# Fitting a nanobody to a staphylococcal DUF1508 protein

The surface covered by this nanobody was the face of a β-sheet on a DUF1508 domain-containing protein from Staphylococcus. Isoleucine, valine and tyrosine side chains lay across the strands, with an aspartate-rich loop nearby and a helix beside the sheet's edge.

Target sequence: MYARASIEKSFYILNHGKEYKIDLINADDSKDLDYDYYAVAYRDGVNKSVGADSVREAESKANEAVDLVMDALNEK

Starting nanobody: EVQLAESGGGLVEPGGSLRLSCAASGRTFSSLNLGWGRQAPGKQRELVATILPFGITFYVDSVKGRFTISRDNAKNTVYLQMNSLKPEDTAVYYCNAARLSYGRGSPDSWGQGTQVTVSS

The predicted pose of the binder on its target:
Amino acid sequence: MYARASIEKSFYILNHGKEYKIDLINADDSKDLDYDYYAVAYRDGVNKSVGADSVREAESKANEAVDLVMDALNEK
Amino acid sequence: EVQLAESGGGLVEPGGSLRLSCAASGRTFSSLNLGWGRQAPGKQRELVATILPFGITFYVDSVKGRFTISRDNAKNTVYLQMNSLKPEDTAVYYCNAARLSYGRGSPDSWGQGTQVTVSS
Repeated sequence: MYARASIEKSFYILNHGKEYKIDLINADDSKDLDYDYYAVAYRDGVNKSVGADSVREAESKANEAVDLVMDALNEK
Repeated sequence: EVQLAESGGGLVEPGGSLRLSCAASGRTFSSLNLGWGRQAPGKQRELVATILPFGITFYVDSVKGRFTISRDNAKNTVYLQMNSLKPEDTAVYYCNAARLSYGRGSPDSWGQGTQVTVSS
């Protein structure tokens, strides 16, 4: 059984000329996870996430998730 | 640490299908970001599909619409359904596991690989 979650909001962040898709995830029904909410960023097959205690906090951390994707793609 | 074991590889004709399976043991499976990577001869390994604990999936463009990743947390298993296979899909396929929500310092776990060969 998958952990149950829903996408609260999706948008794009432009960073150094590259587009990163952001999904804000409500995962409060998932007891095995460390956080109830996540900001997930992705580009070029790489995804990274940061956890939060509310959807508003997750949104405020979207750029942090982008930085993690940039690091994984070896970009600055 | 998670131990991963792949199965389901084989020889298939272009246009054919295969379903790969990966059994996981060790840490709590349901909290892991799972995926499949592949490595063709002379190339670096690339992640082609990932599935988050919430069931949200990501694919590279070259397999989008043809491959489907899924997970069964009750069986500690992740699957890759590969349809419309092409010769360029020929590679060793590796199961991948990583912790959700972490930076570059978090090591991934990889399986031993299963060979997929697409040729006439």

All structures and binding effects described here were computed predictions, not measurements. Residues are numbered sequentially along each chain, without an antibody numbering scheme.

In the starting model, the nanobody's second binding loop, CDR2, lay on the sheet. CDR1 reached the target's Asp32, while CDR3 ran past its Ser49 and Gly51 to Asp71 on the helix. Each mutant was made from the best design so far, called the parent, and compared with it.

## The sheet and the neighbouring helix

The first mutant had valine in place of Ile56 and leucine in place of Arg104, and it was predicted to bind more weakly. Ile56 had rested against the target's Ile7 and Ile25, while Arg104 had formed a salt bridge with its Asp71. Valine has less reach and leucine has no charge, so either mutation could have been responsible. The mutant could not be placed reliably on the target, and neither mutation was kept.

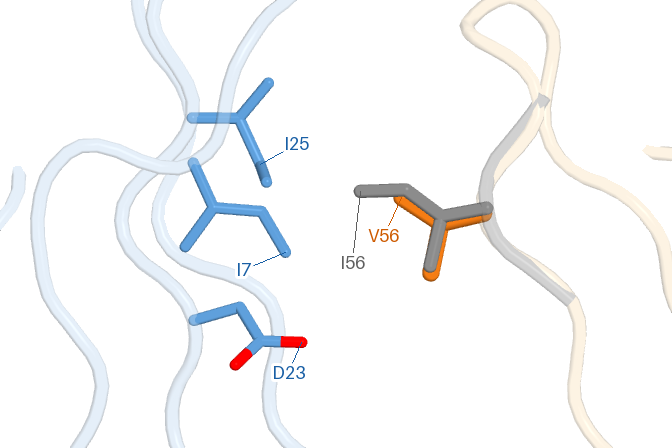
Valine (orange) in place of Ile56 (gray), overlaid on the parent's pose, with target residues Ile7, Asp23 and Ile25 (blue). Each close-up shows one of several predicted models, with close polar atoms joined by dashes; the text follows the consensus of the predictions, so the two can differ.

Histidine in place of Tyr102 left predicted affinity about the same. The tyrosine had only grazed the target's Asp34, Lys48, Ser49 and Leu68, and histidine made similarly faint contact with a shifted set, including Tyr35 and Glu64. The nanobody's Ser101 lost its hydrogen bond to the backbone of target Gly51, at no evident net cost. The parent was retained.

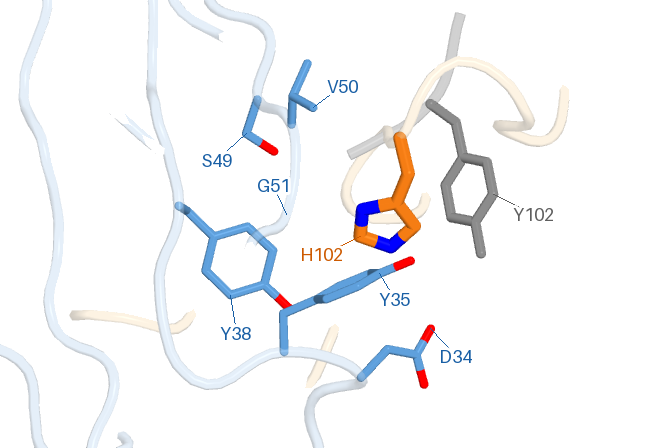
Histidine in place of Tyr102, near target Asp34, Tyr35, Ser49 and Gly51.

With lysine in place of Leu100, the nanobody became a poorer predicted binder. Leucine had packed against the ring of the target's Tyr38, where a charged, flexible side chain was probably less at home. No dependable pose emerged to check this, and leucine stayed.

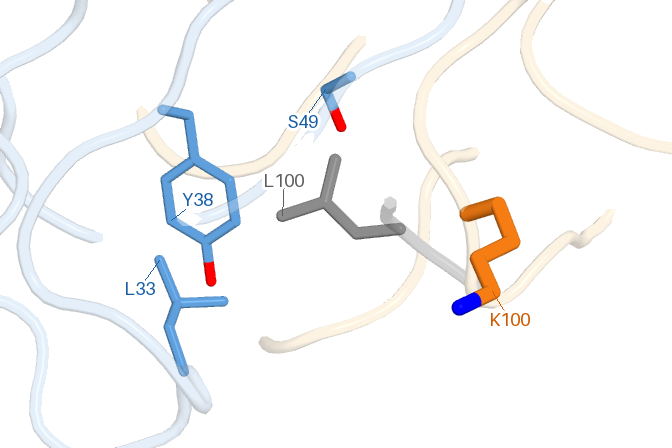
Lysine in place of Leu100, overlaid on the parent's pose beside target Leu33, Tyr38 and Ser49.

Methionine in place of Ile56 increased predicted affinity. It kept the contact with target Ile25 and exchanged Ile7 for Asp23, while the nanobody's Tyr102 settled against Leu68 on the target's helix. A longer, unbranched side chain may have followed the sheet's surface more easily than isoleucine. This mutant became the parent.

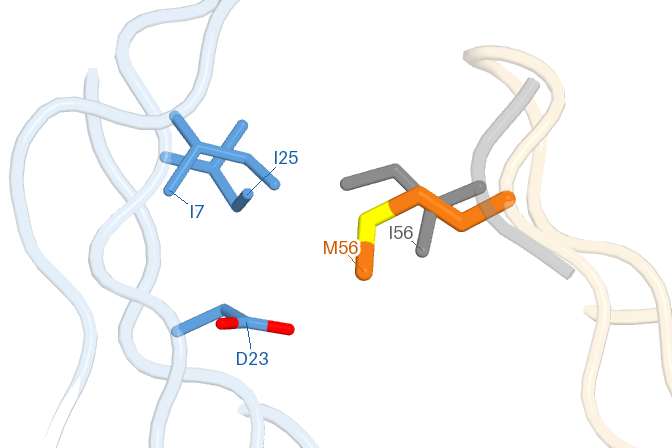
Methionine in place of Ile56, with target Ile7, Asp23 and Ile25.

## The acidic loop and the hydrophobic face

Tyrosine in place of the nanobody's Ser30 was predicted to impair binding severely. The serine had hydrogen-bonded to the target's Asp32, and the mutant had no trustworthy bound arrangement. This parent may have depended on that bond or been unable to accommodate the ring, and it kept its serine.

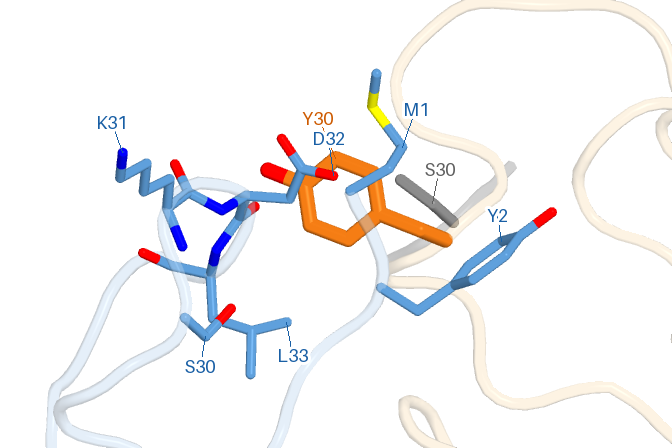
Tyrosine in place of the nanobody's Ser30, overlaid on the parent's pose near target Met1, Tyr2, Asp32 and Leu33.

Putting tyrosine in place of Phe54 sharply decreased predicted affinity. Phenylalanine had nestled among the target's Ala5, Ile25, Leu33 and Tyr38. Tyrosine adds only a hydroxyl, but burying one without a hydrogen-bond partner is costly, a plausible problem in such greasy surroundings. The mutant's placement was uncertain, and it was dropped.

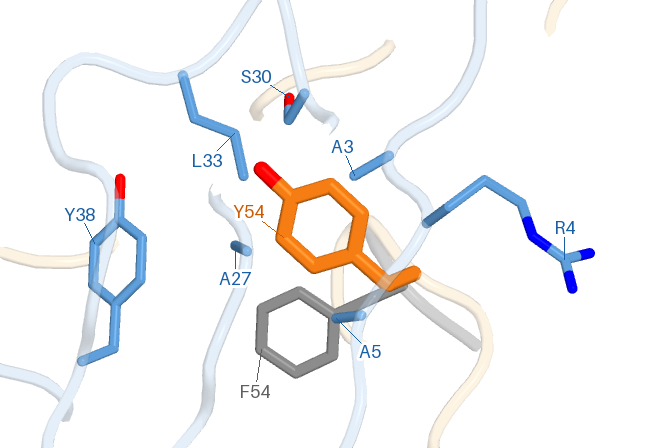
Tyrosine in place of Phe54, overlaid on the parent's pose among target Ala3, Ala5, Ala27, Leu33 and Tyr38.

Aspartate in place of Leu52 was predicted to destabilize the complex greatly. Leucine had covered the target's Val40, and no convincing pose survived the swap. Aspartate has a roughly similar shape, so the likely trouble was a charge pressed against a nonpolar surface. The parent stood.

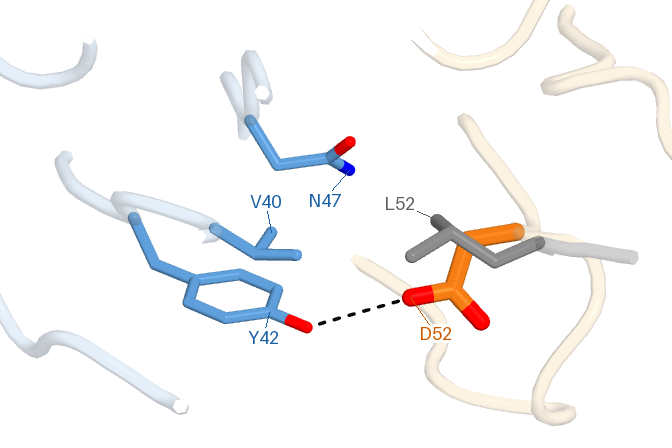
Aspartate in place of Leu52, with target Val40, Tyr42 and Asn47.

A mutant with tryptophan in place of Leu52 and valine in place of Phe58 was a far poorer predicted binder. Both original residues had touched target Val40, and Phe58 had also lain against Tyr42 and Asn47. Tryptophan may have crowded the patch, or valine left a gap, but the paired mutations and an unreliable pose left the cause open. Neither was carried forward.

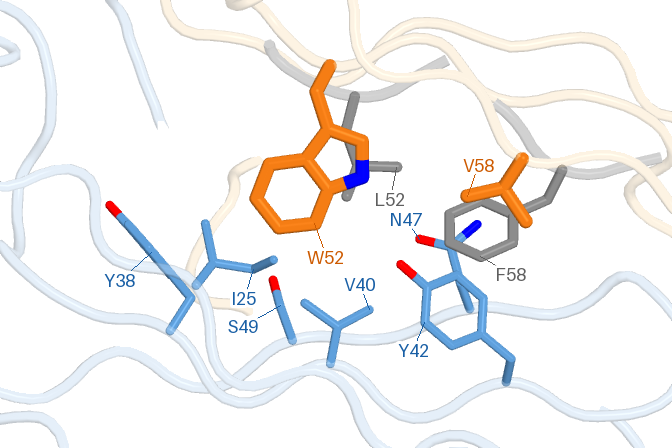
Tryptophan in place of Leu52 and valine in place of Phe58, with target Ile25, Tyr38, Val40, Tyr42 and Asn47.

Arginine in place of Ser31, together with leucine in place of Pro53, gave a mutant predicted to bind much more weakly. Ser31 had just brushed the target's Asp32 and Leu33, whereas Pro53 had packed against that leucine and may also have held CDR2 in shape. The pose became doubtful, neither mutation could be singled out, and both were discarded.

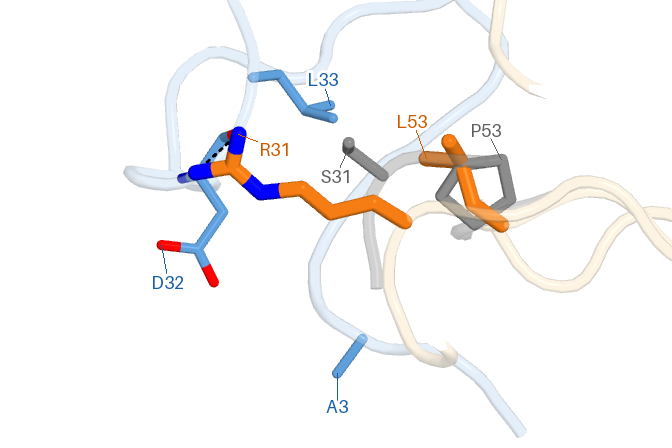
Leucine in place of Pro53 and arginine in place of Ser31, near target Ala3, Asp32 and Leu33.

Phenylalanine in place of Ser31 caused a large decrease in predicted affinity. Serine's light touch on target Asp32 and Leu33 did not explain so big a loss, and the mutant offered no reliable contacts to inspect. Perhaps the ring lacked room. Serine remained.

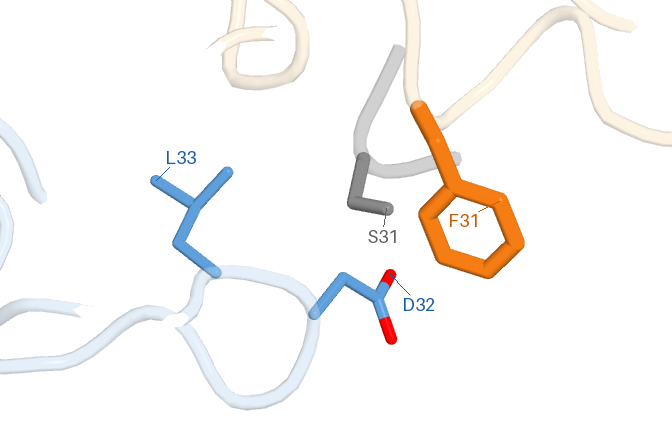
Phenylalanine in place of Ser31, beside target Asp32 and Leu33.

Glutamate in place of Ser31 was also predicted to impair binding heavily. Its pose was unresolved, but in the parent's arrangement it would have brought extra length and a negative charge close to the target's Asp32 and Asp34. Repulsion may have added to crowding, and the parent was again unchanged.

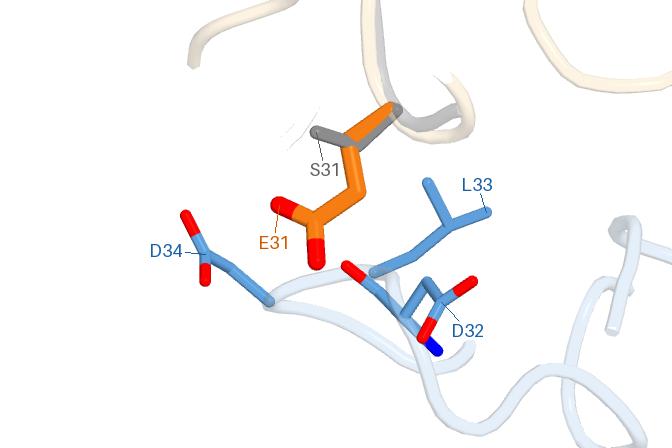
Glutamate in place of Ser31, overlaid on the parent's pose beside target Asp32, Leu33 and Asp34.

## The strand edge and the surrounding loops

With glycine in place of Ser101, the nanobody was predicted to bind much more tightly. Serine had leaned on the target's Tyr35 and hydrogen-bonded to the backbone of its Gly51. Glycine used its own backbone to bond with target Ser49 and the backbone of Gly51. Next door, the nanobody's Tyr102 gained a hydrogen bond to target Asp34 and packed against both Asp34 and Tyr35.

In exchange, the nanobody's Leu100 and Tyr102 lost backbone hydrogen bonds to target Ser49, and its Ser30 lost the bond to Asp32. Removing a side chain apparently let CDR3 reseat itself along the strand. This mutant became the parent.

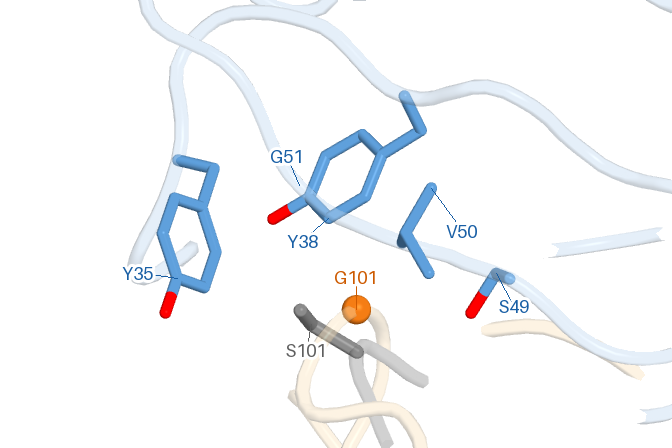
Glycine in place of Ser101, with target Tyr35, Tyr38, Ser49, Val50 and Gly51.

Asparagine in place of Ser31, combined with phenylalanine in place of Tyr59, was predicted to improve binding. Where serine had only skimmed the acidic loop, Asn31 hydrogen-bonded to target Asp34. Phe59 preserved the backbone hydrogen bond to target Tyr42. The nanobody's Thr50 also gained packing against target Asn47, although its Asp61 came near the like-charged Asp44. The asparagine's bond was a plausible source of the gain, but neither mutation was tested alone. Both were carried forward.

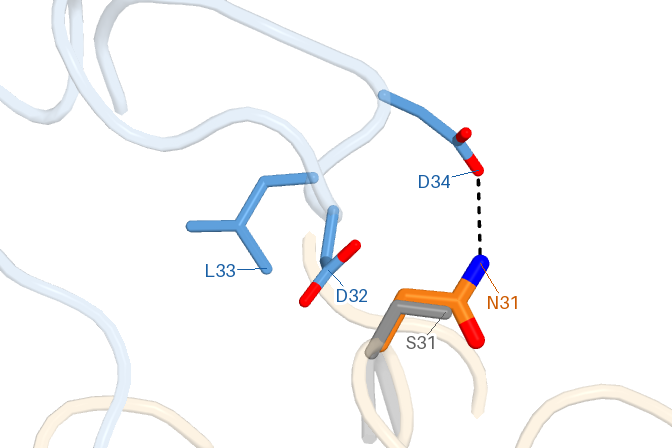
Asparagine in place of Ser31, with target Asp32, Leu33 and Asp34.

Tyrosine in place of the nanobody's Ser30 came up again, and this time predicted affinity hardly moved. In this parent the serine simply packed against target Asp32, and tyrosine did the same. With no hydrogen bond left to lose, the position may have become more forgiving. The mutation was not adopted.

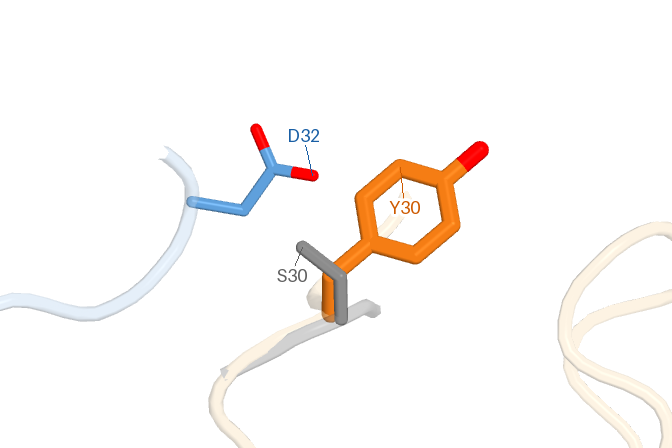
Tyrosine in place of the nanobody's Ser30, beside target Asp32.

Lysine in place of Pro107 made no appreciable difference to predicted binding. Neither residue held a lasting contact with the target, so the added charge presumably found no partner. Proline stayed.

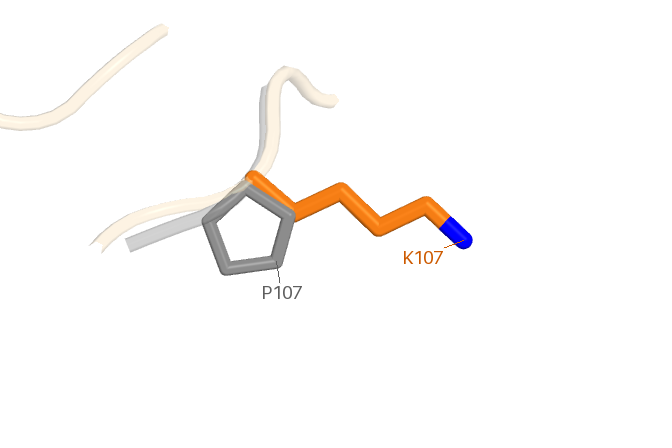
Lysine in place of Pro107, with no target residue close enough to be drawn.

Restoring serine in place of both Asn31 and Gly101 was predicted to destabilize the complex markedly. Ser31 rested against target Asp32 instead of bonding to Asp34. Ser101 packed against target Tyr35 and Tyr38 and still reached Gly51, but glycine's backbone bonds were gone, as was the bond from the nanobody's Tyr102 to Asp34. Recovering the hydrogen bond from its Ser30 to target Asp32 did not compensate, and the parent was kept.

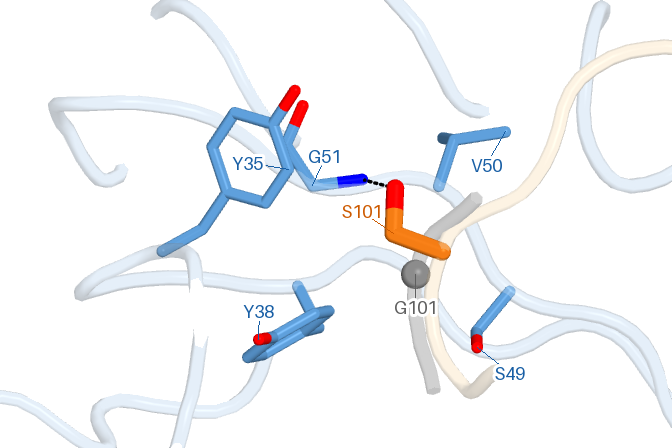
Serine in place of Gly101 in the double mutant, with target Tyr35, Tyr38, Ser49 and Gly51.

Serine in place of Gly101 alone also produced a far poorer predicted binder. It lay against target Tyr35 without glycine's bonds to the strand, and the nanobody's Asn31 and Tyr102 both lost their hydrogen bonds to target Asp34. Glycine, which was retained, thus seemed to support contacts in CDR1 as well as in its own loop.

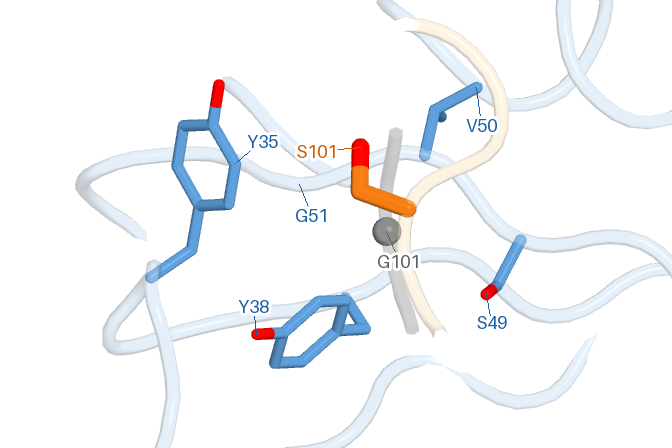
Serine in place of Gly101, with target Tyr35, Tyr38, Ser49 and Gly51.

With asparagine in place of Gly101, predicted affinity decreased steeply. Asparagine touched target Tyr35 and bonded to the backbone of Gly51, but the backbone pairing was lost, and the nanobody's Tyr102 gave up its hold on Asp34 and Tyr35. As with serine, a side chain here appeared to obstruct the fit that glycine allowed. The mutant was set aside.

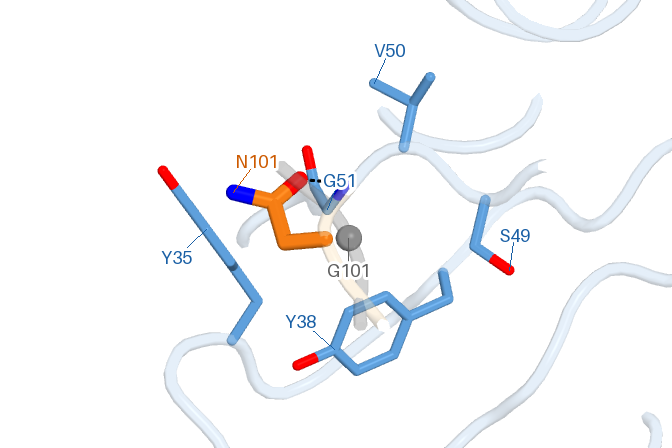
Asparagine in place of Gly101, with target Tyr35, Tyr38, Ser49 and Gly51.

## The whole interface

The best design carried Asn31, Met56, Phe59 and Gly101. It was predicted to bind far more tightly than the starting nanobody, with a confidently modelled interface.

Final nanobody: EVQLAESGGGLVEPGGSLRLSCAASGRTFSNLNLGWGRQAPGKQRELVATILPFGMTFFVDSVKGRFTISRDNAKNTVYLQMNSLKPEDTAVYYCNAARLGYGRGSPDSWGQGTQVTVSS

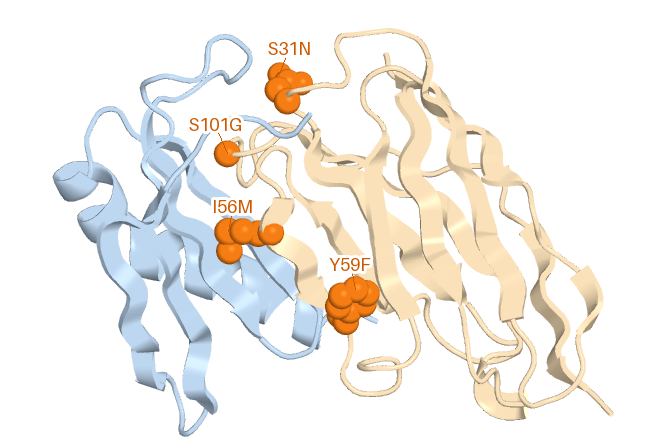
The final complex, with the target in pale blue, the nanobody in pale orange and side chains that differ from the start as orange spheres.

On this target's sheet, the predictions favored nonpolar binder side chains: Leu52 and Phe58 over Val40, Phe54 and a flexible Met56 around Ile25, and Leu100 against Tyr38. At the strand edge they strongly favored glycine at binder position 101, whose backbone bonded to target Ser49 and Gly51 while Tyr102 engaged Asp34 and Tyr35. Beside the acidic loop they favored a small, neutral, polar residue at binder position 31. Arg104 kept its salt bridge to target Asp71, though its contribution was never isolated.

The predictions argued against aspartate at binder position 52, a hydroxyl on the ring at 54, lysine at 100, a bulky or acidic residue at 31, and even a small side chain at 101. Position 107 tolerated lysine, whereas position 30 accepted tyrosine only in the later parent, so a mutation's predicted effect could depend on the design around it.